User: The target is a Kazal-like domain-containing protein from Bacteroidota.

Target sequence: MKKFLSLLALPLLLAACQRETAPTSDCIDTSKIRKDAMCTMEYAPVCGCDGKTYGNACQATNAGVTKFTQGACAGQ

Starting nanobody sequence: QVQLQESGGGLVQPGGSLRLSCAASGTPSSLYYAGWYRQAPGKERELVASITYGGNALYAESVEGRFTISRDNVKNTLYLQMNSLKPEDTAMYYCRDLMSGSWGQGTQVTVSS

Predicted starting complex, target first:
């Protein structure tokens, strides 16, 4: 008999790149965290290297983020 | 309103380097939060790097490790050192005061093999 169920196991192998697994110690520079710094209210989202969407680059910078990609993180 | 003037663009071969400058003037002439943007033909203008008055920098992943943003607060000048240039870096580069939203006129960077 031919195996018809082998195709269902393959989708789990495609999740090799997880957005929440970004290395936070290389991403966040704690010396750069500014809890009280003002940011503009411009909405121009960036996806931080920590996998978190920031409303703009100023907010990411004040959270200590050092790198980003354009736009909101996938699924956010 | 701050006025911004970029310079230092040009034509370079892949792997080459350029240093962009952005001189701020006007009232006020100080940049609290500033950045470099770029716009390739047919694409939206995108943030490349930004820097706070205190020197905290943030980079797009596409340029991290190759580009360095810096500032001279005495001269009110913003810099972008671009190393290991690639054809995909070809764009008009703009300086922006991110507090006021003011833009410079742009300087062209062309990386061509």
């Amino acid at each position: 008999m031919k195996k018809f169920l082998s195709l269902l196991a393959l989708p789990l192998l495609l999740a090799a790149c997880q957005r929440e697994t970004a290395p936070t110690s290389d991403c966040i520079d704690t010396s750069k965290i500014r809890k009280d710094a003002m940011c503009t209210m411009e909405y121009a989202p960036v996806c931080g290297c920590d996998g978190k969407t920031y409303g703009n680059a100023c907010q990411a910078t004040n959270a200590g983020v050092t790198k980003f990609t354009q736009g909101a993180c996938a699924g956010q | 309103q701050v006025q911004l003037q970029e310079s230092g663009g040009g034509l370079v071969q892949p792997g080459g380097s350029l240093r962009l400058s952005c001189a701020a003037s006007g009232t006020p002439s100080s940049l609290y939060y500033a950045g470099w943007y770029r716009q390739a033909p047919g694409k939206e203008r995108e943030l490349v790097a930004s820097i706070t008055y205190g020197g905290n920098a943030l980079y797009a992943e596409s340029v991290e490790g190759r580009f360095t943003i810096s500032r001279d607060n005495v001269k009110n000048t913003l810099y972008l050192q671009m190393n290991s240039l690639k054809p995909e870096d070809t764009a008009m580069y703009y300086c922006r005061d991110l507090m006021s939203g003011s833009w410079g006129q742009g300087t062209q960077v062309t990386v061509s093999s």

Model: Every structure and binding outcome here is a prediction drawn from modelled target-binder complexes, not a measurement.

User: With residues numbered sequentially along each chain, what does L58A in the binder's CDR2 do?

Model: Computed binding goes down, so the starting sequence remains the working design. Neither version settles into a reliable pose, so contacts cannot explain the loss, though alanine offers much less nonpolar surface than leucine.

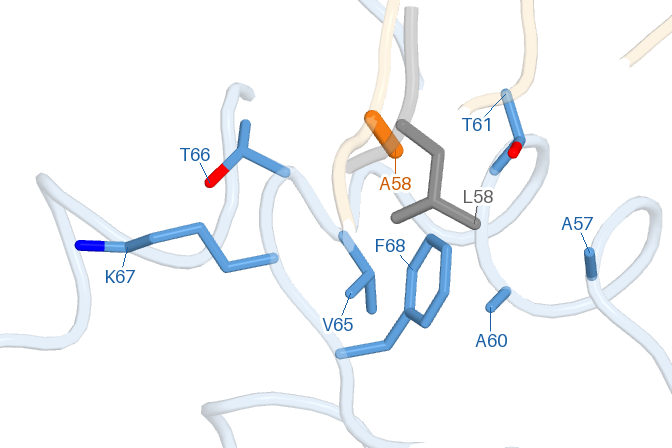
L58A near target Ala57 and Val65 to Phe68, with the old side chain gray, the new one orange and target residues blue. Only one of the repeated predictions is pictured each time, with dashes for its possible hydrogen bonds; the text counts only contacts that most of the models share.

User: What about L58V?

Model: It ranks worse than the start and is dropped. The placement is still uncertain. Valine is hydrophobic but shorter and branched nearer the backbone, so leucine's reach or shape may matter.

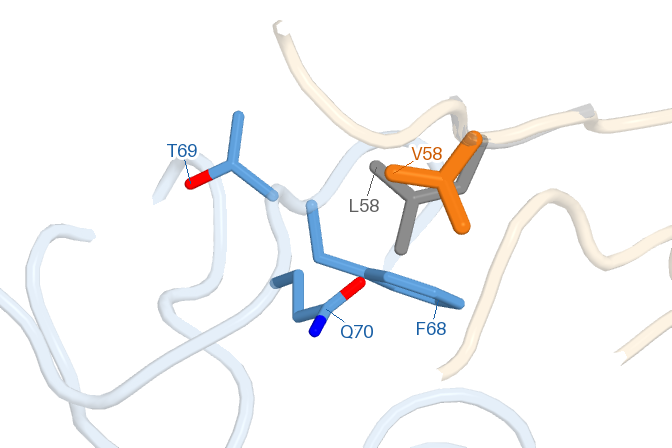
L58V with target Phe68, Thr69 and Gln70, the old binder overlaid on the new pose.

User: And Y59S, next door in CDR2?

Model: Predicted binding is essentially unchanged, and Tyr59 stays. Trading an aromatic ring for a small polar side chain leaves the docking unresolved, so this says little about the ring's role.

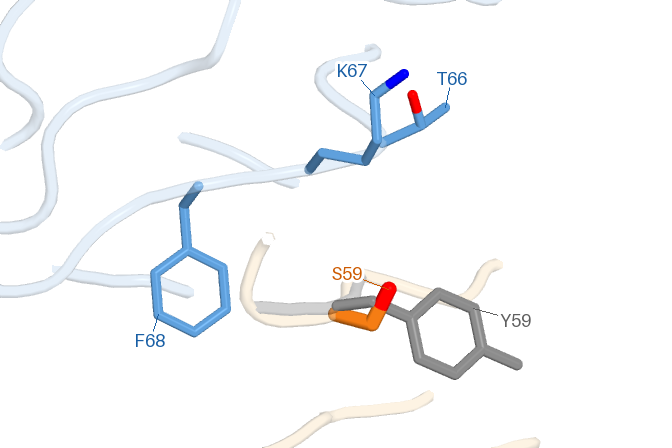
Y59S with target Thr66, Lys67 and Phe68.

User: How does L98F in CDR3 fare?

Model: It ranks about level with the start and is not kept. The model can now place the binder, but the bulkier Phe98 only grazes target Thr40.

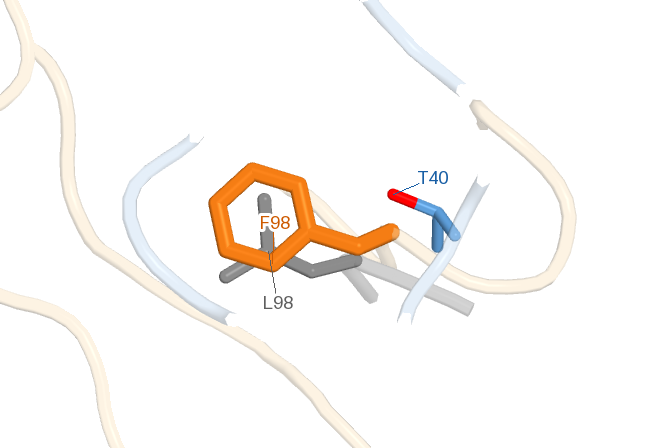
L98F with target Thr40.

User: What happens with T52R in CDR2?

Model: Computed binding holds roughly steady, so Thr52 remains. Arg52 hydrogen-bonds to target Asn62 but also brings its positive charge close to target Arg34. The attraction and repulsion may offset each other.

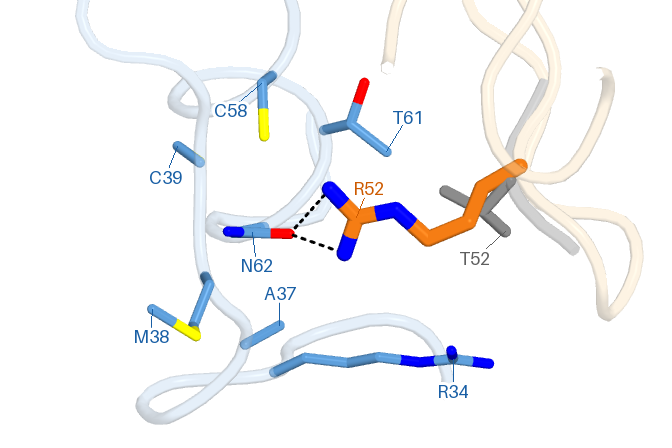
T52R among target residues including Arg34, Thr61 and Asn62.

User: What does L58N do?

Model: It is a poorer predicted binder and is set aside. Again there is no trustworthy pose to interpret. Asparagine is close to leucine in size but polar, so together with the alanine and valine results, this suggests position 58 prefers a sizeable hydrophobic side chain.

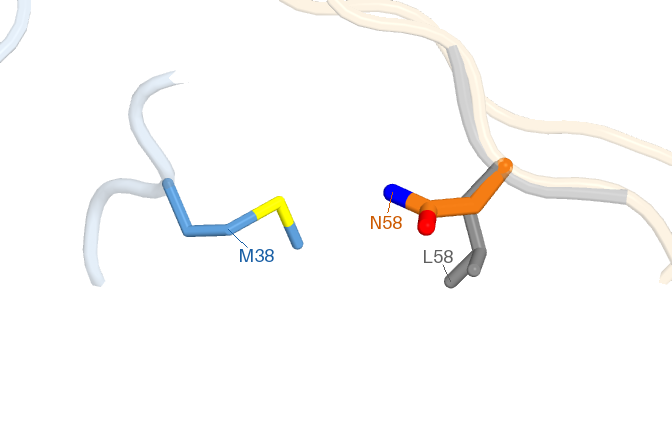
L58N with target Met38, the old binder superimposed on the new pose.

User: How about Y33F in CDR1?

Model: Computed binding goes up, and this becomes the working design. Where the start has no dependable pose, Phe33 now rests against Ala57 and Cys58 in a target helix. The mutation removes only a hydroxyl, which is plausibly costly to bury against such nonpolar residues.

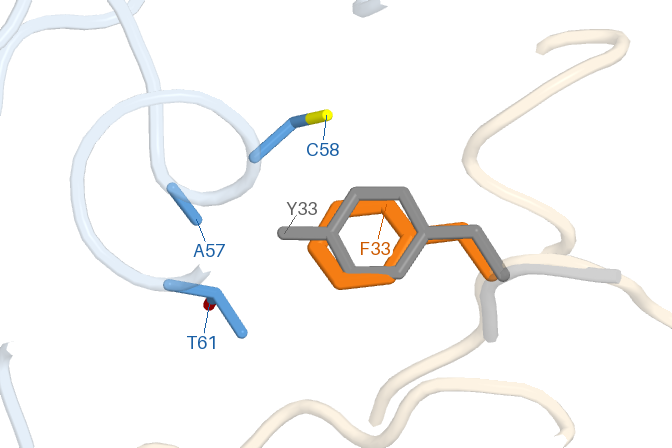
Y33F with target Ala57, Cys58 and Thr61.

User: On that background, what does L98M in CDR3 do?

Model: It is predicted to boost binding greatly and joins Y33F in the working design. Leu98 brushes target Thr40, while Met98 brushes both Thr40 and Ala57. A slender, flexible chain may fit here more easily than leucine or phenylalanine, but such light contact does not account for so large a gain.

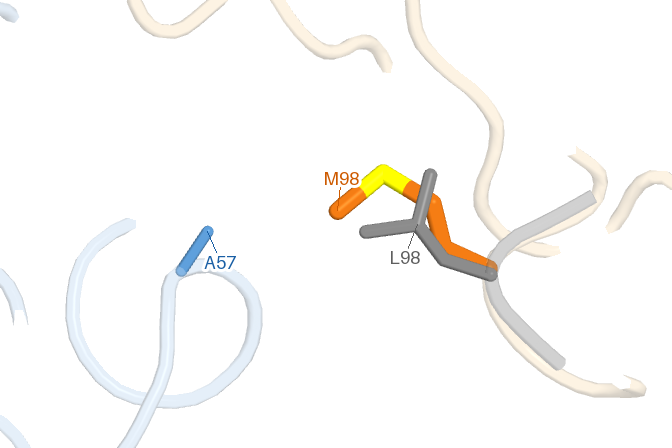
L98M with target Ala57.

User: What about N56Q in CDR2?

Model: The design ranks worse, so Asn56 stays. Asparagine lies against target Lys32. The longer glutamine keeps that contact, hydrogen-bonds to the Lys32 backbone and also reaches target Arg34. The added contacts bring no predicted benefit, and they leave the decline unexplained.

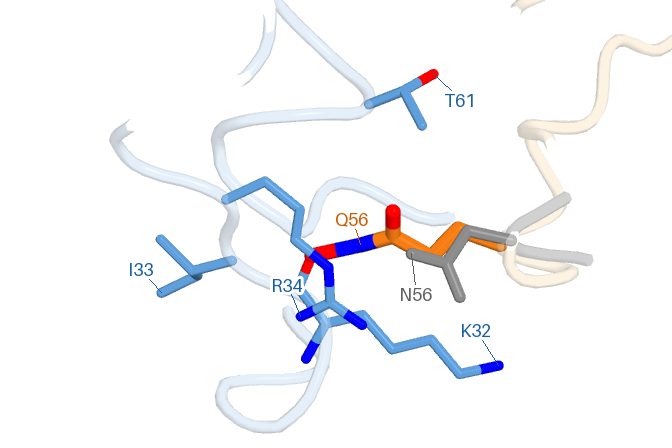
N56Q with target Lys32, Ile33, Arg34 and Thr61.

User: And N56L?

Model: This mutation is predicted to diminish binding and is discarded. Leu56 leans on target Lys32 just as asparagine does. Since both a polar and a nonpolar replacement lose ground, asparagine's compact shape or backbone preferences may be what counts.

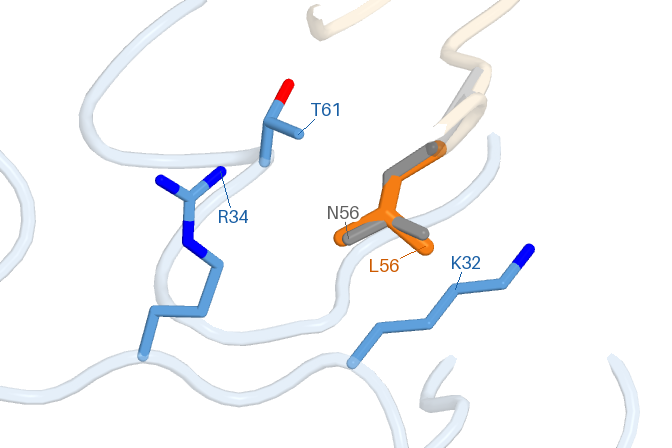
N56L with target Lys32, Arg34 and Thr61.

User: What does F33V do in CDR1?

Model: Computed binding drops sharply, and Phe33 is retained. With valine replacing the ring that covers target Ala57 and Cys58, the model no longer finds a convincing pose. Given the tyrosine result too, this patch seems to need a broad side chain without a polar tip.

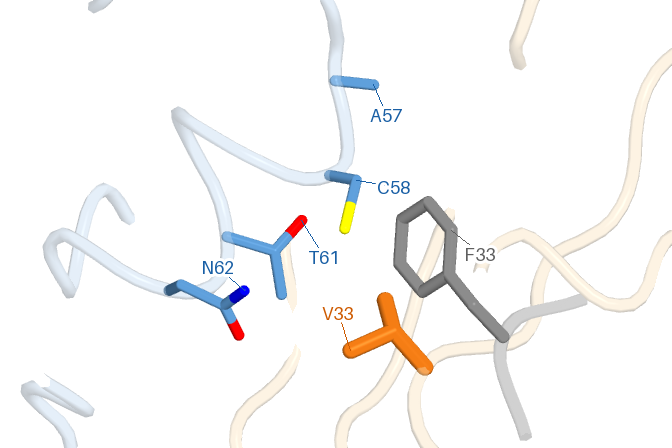
F33V with target Ala57, Cys58, Thr61 and Asn62.

User: How does R96L in CDR3 turn out?

Model: It is a far poorer predicted binder, so the working design keeps Arg96. The arginine forms a salt bridge with Glu42 in a target loop. Uncharged leucine cannot do that, and the pose becomes unreliable, suggesting that the charge pair helps anchor the binder.

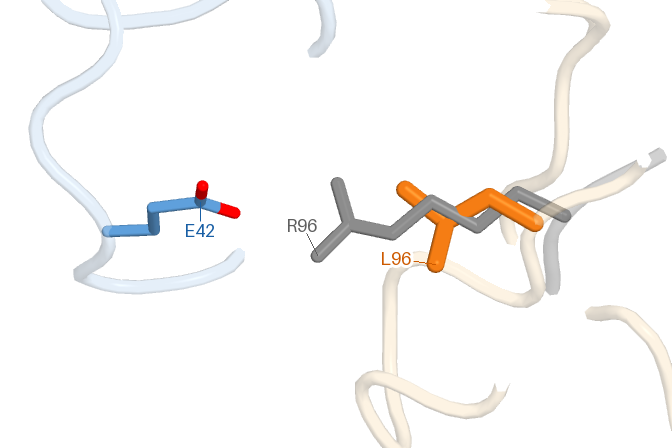
R96L with target Glu42.

User: What about Y32F in CDR1 together with Y59A in CDR2?

Model: The pair ranks far worse, and neither is carried forward. Tyr32 lightly touches target Ala37 and Met38, whereas Phe32 has no persistent contact. Ala59 preserves Tyr59's backbone hydrogen bonds to the backbone of target Thr66 and Phe68. These small differences do not explain the large loss, and neither mutation can be singled out.

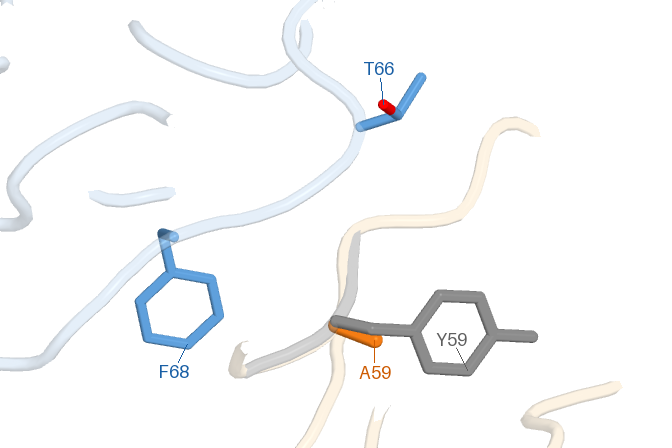
The Y59A mutation with target Thr66 and Phe68.

User: And Y32W alone?

Model: Predicted binding barely moves, and Tyr32 stays. The larger Trp32 gives up the faint contact with target Ala37 and Met38 and finds no lasting substitute, so that contact probably contributes little.

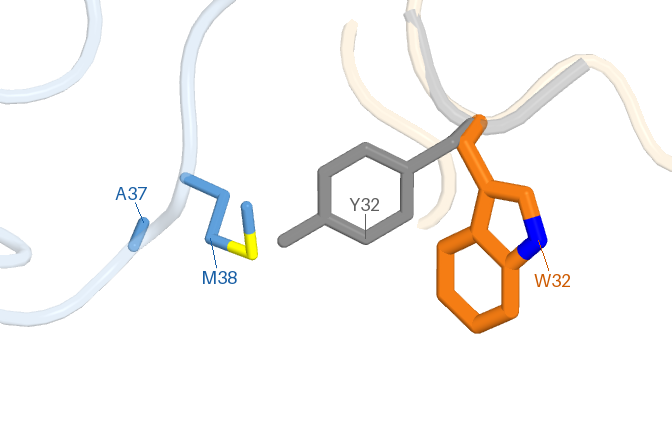
Y32W with target Ala37 and Met38.

User: What happens with T52S and G54E together in CDR2?

Model: Computed binding goes up, and both enter the working design. Thr52 skims target Thr61, while the smaller Ser52 makes no consistent contact, and binder Phe33 now packs against Thr61. Gly54 has no regular partner, but Glu54 just reaches target Arg34. Serine may make room for the ring, and glutamate may suit the nearby positive charge, but their contributions cannot be separated.

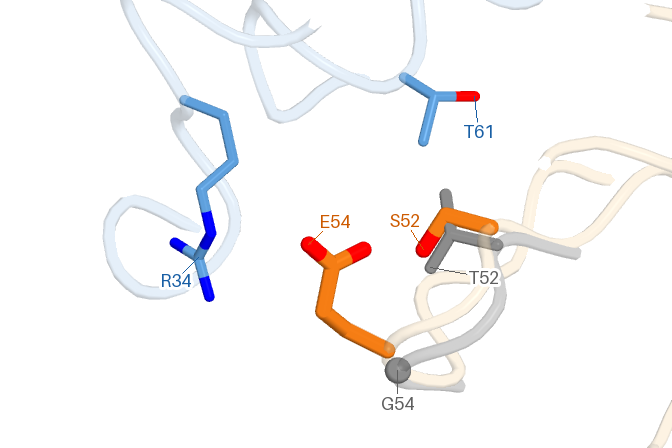
T52S and G54E with target Arg34 and Thr61.

User: What does N56E do on that background?

Model: It is predicted to diminish binding severely and is not adopted. Glu56 sits against target Lys32 as Asn56 does, and binder Glu54 even gains packing and a salt bridge with target Arg34. The contacts therefore do not explain the fall. As with glutamine and leucine, the position may simply favor asparagine's geometry.

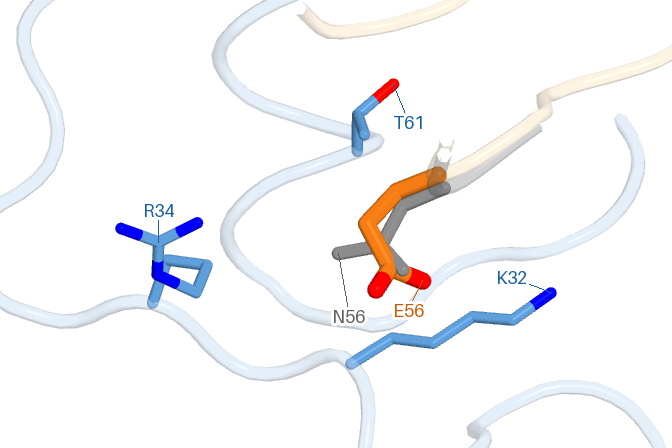
N56E with target Lys32, Arg34 and Thr61.

User: Which design is best overall?

Model: The one carrying Y33F, T52S, G54E and L98M. It is a far better predicted binder than the start, and its interface is modelled with confidence.

Final sequence: QVQLQESGGGLVQPGGSLRLSCAASGTPSSLYFAGWYRQAPGKERELVASISYEGNALYAESVEGRFTISRDNVKNTLYLQMNSLKPEDTAMYYCRDMMSGSWGQGTQVTVSS

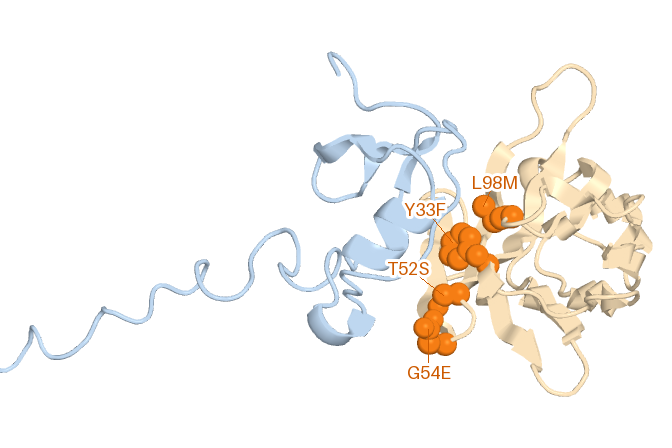
The whole final complex, with the target pale blue, the binder pale orange and side chains that differ from the start as orange spheres.

User: So what does this target want from a binder?

Model: The predictions favor hydrophobic packing supported by a salt bridge and backbone pairing. Binder Phe33 covers target Ala57, Cys58 and Thr61, where a plain aromatic ring does best. Binder Leu58 nestles against target Ala57 and Val65 through Phe68, consistent with its preference for a sizeable nonpolar side chain. Binder Arg96 supplies a positive partner for target Glu42.

Binder Tyr59 pairs backbone to backbone with target Thr66 and Phe68, and binder Glu61 does so with Phe68. The framework adds packing along this stretch: binder Leu47 and Ala60 on target Phe68, Glu61 on Thr69, Glu46 on Gln70, and Glu64 on Lys67. Leu47 also makes a backbone hydrogen bond to Gln70. In CDR3, binder Met99 lies on target Thr40. Apart from Tyr59, these positions are not varied, so their side-chain preferences are unknown.

Elsewhere on the binder, the predictions favor methionine at 98, asparagine at 56 beside target Lys32, and Ser52 with Glu54 as a pair. They argue against tyrosine or valine at 33, smaller or polar residues at 58, leucine at 96, and combining Y32F with Y59A. They also disfavor glutamine, leucine or glutamate at 56, even when the swap adds a hydrogen bond or comes with a new salt bridge nearby.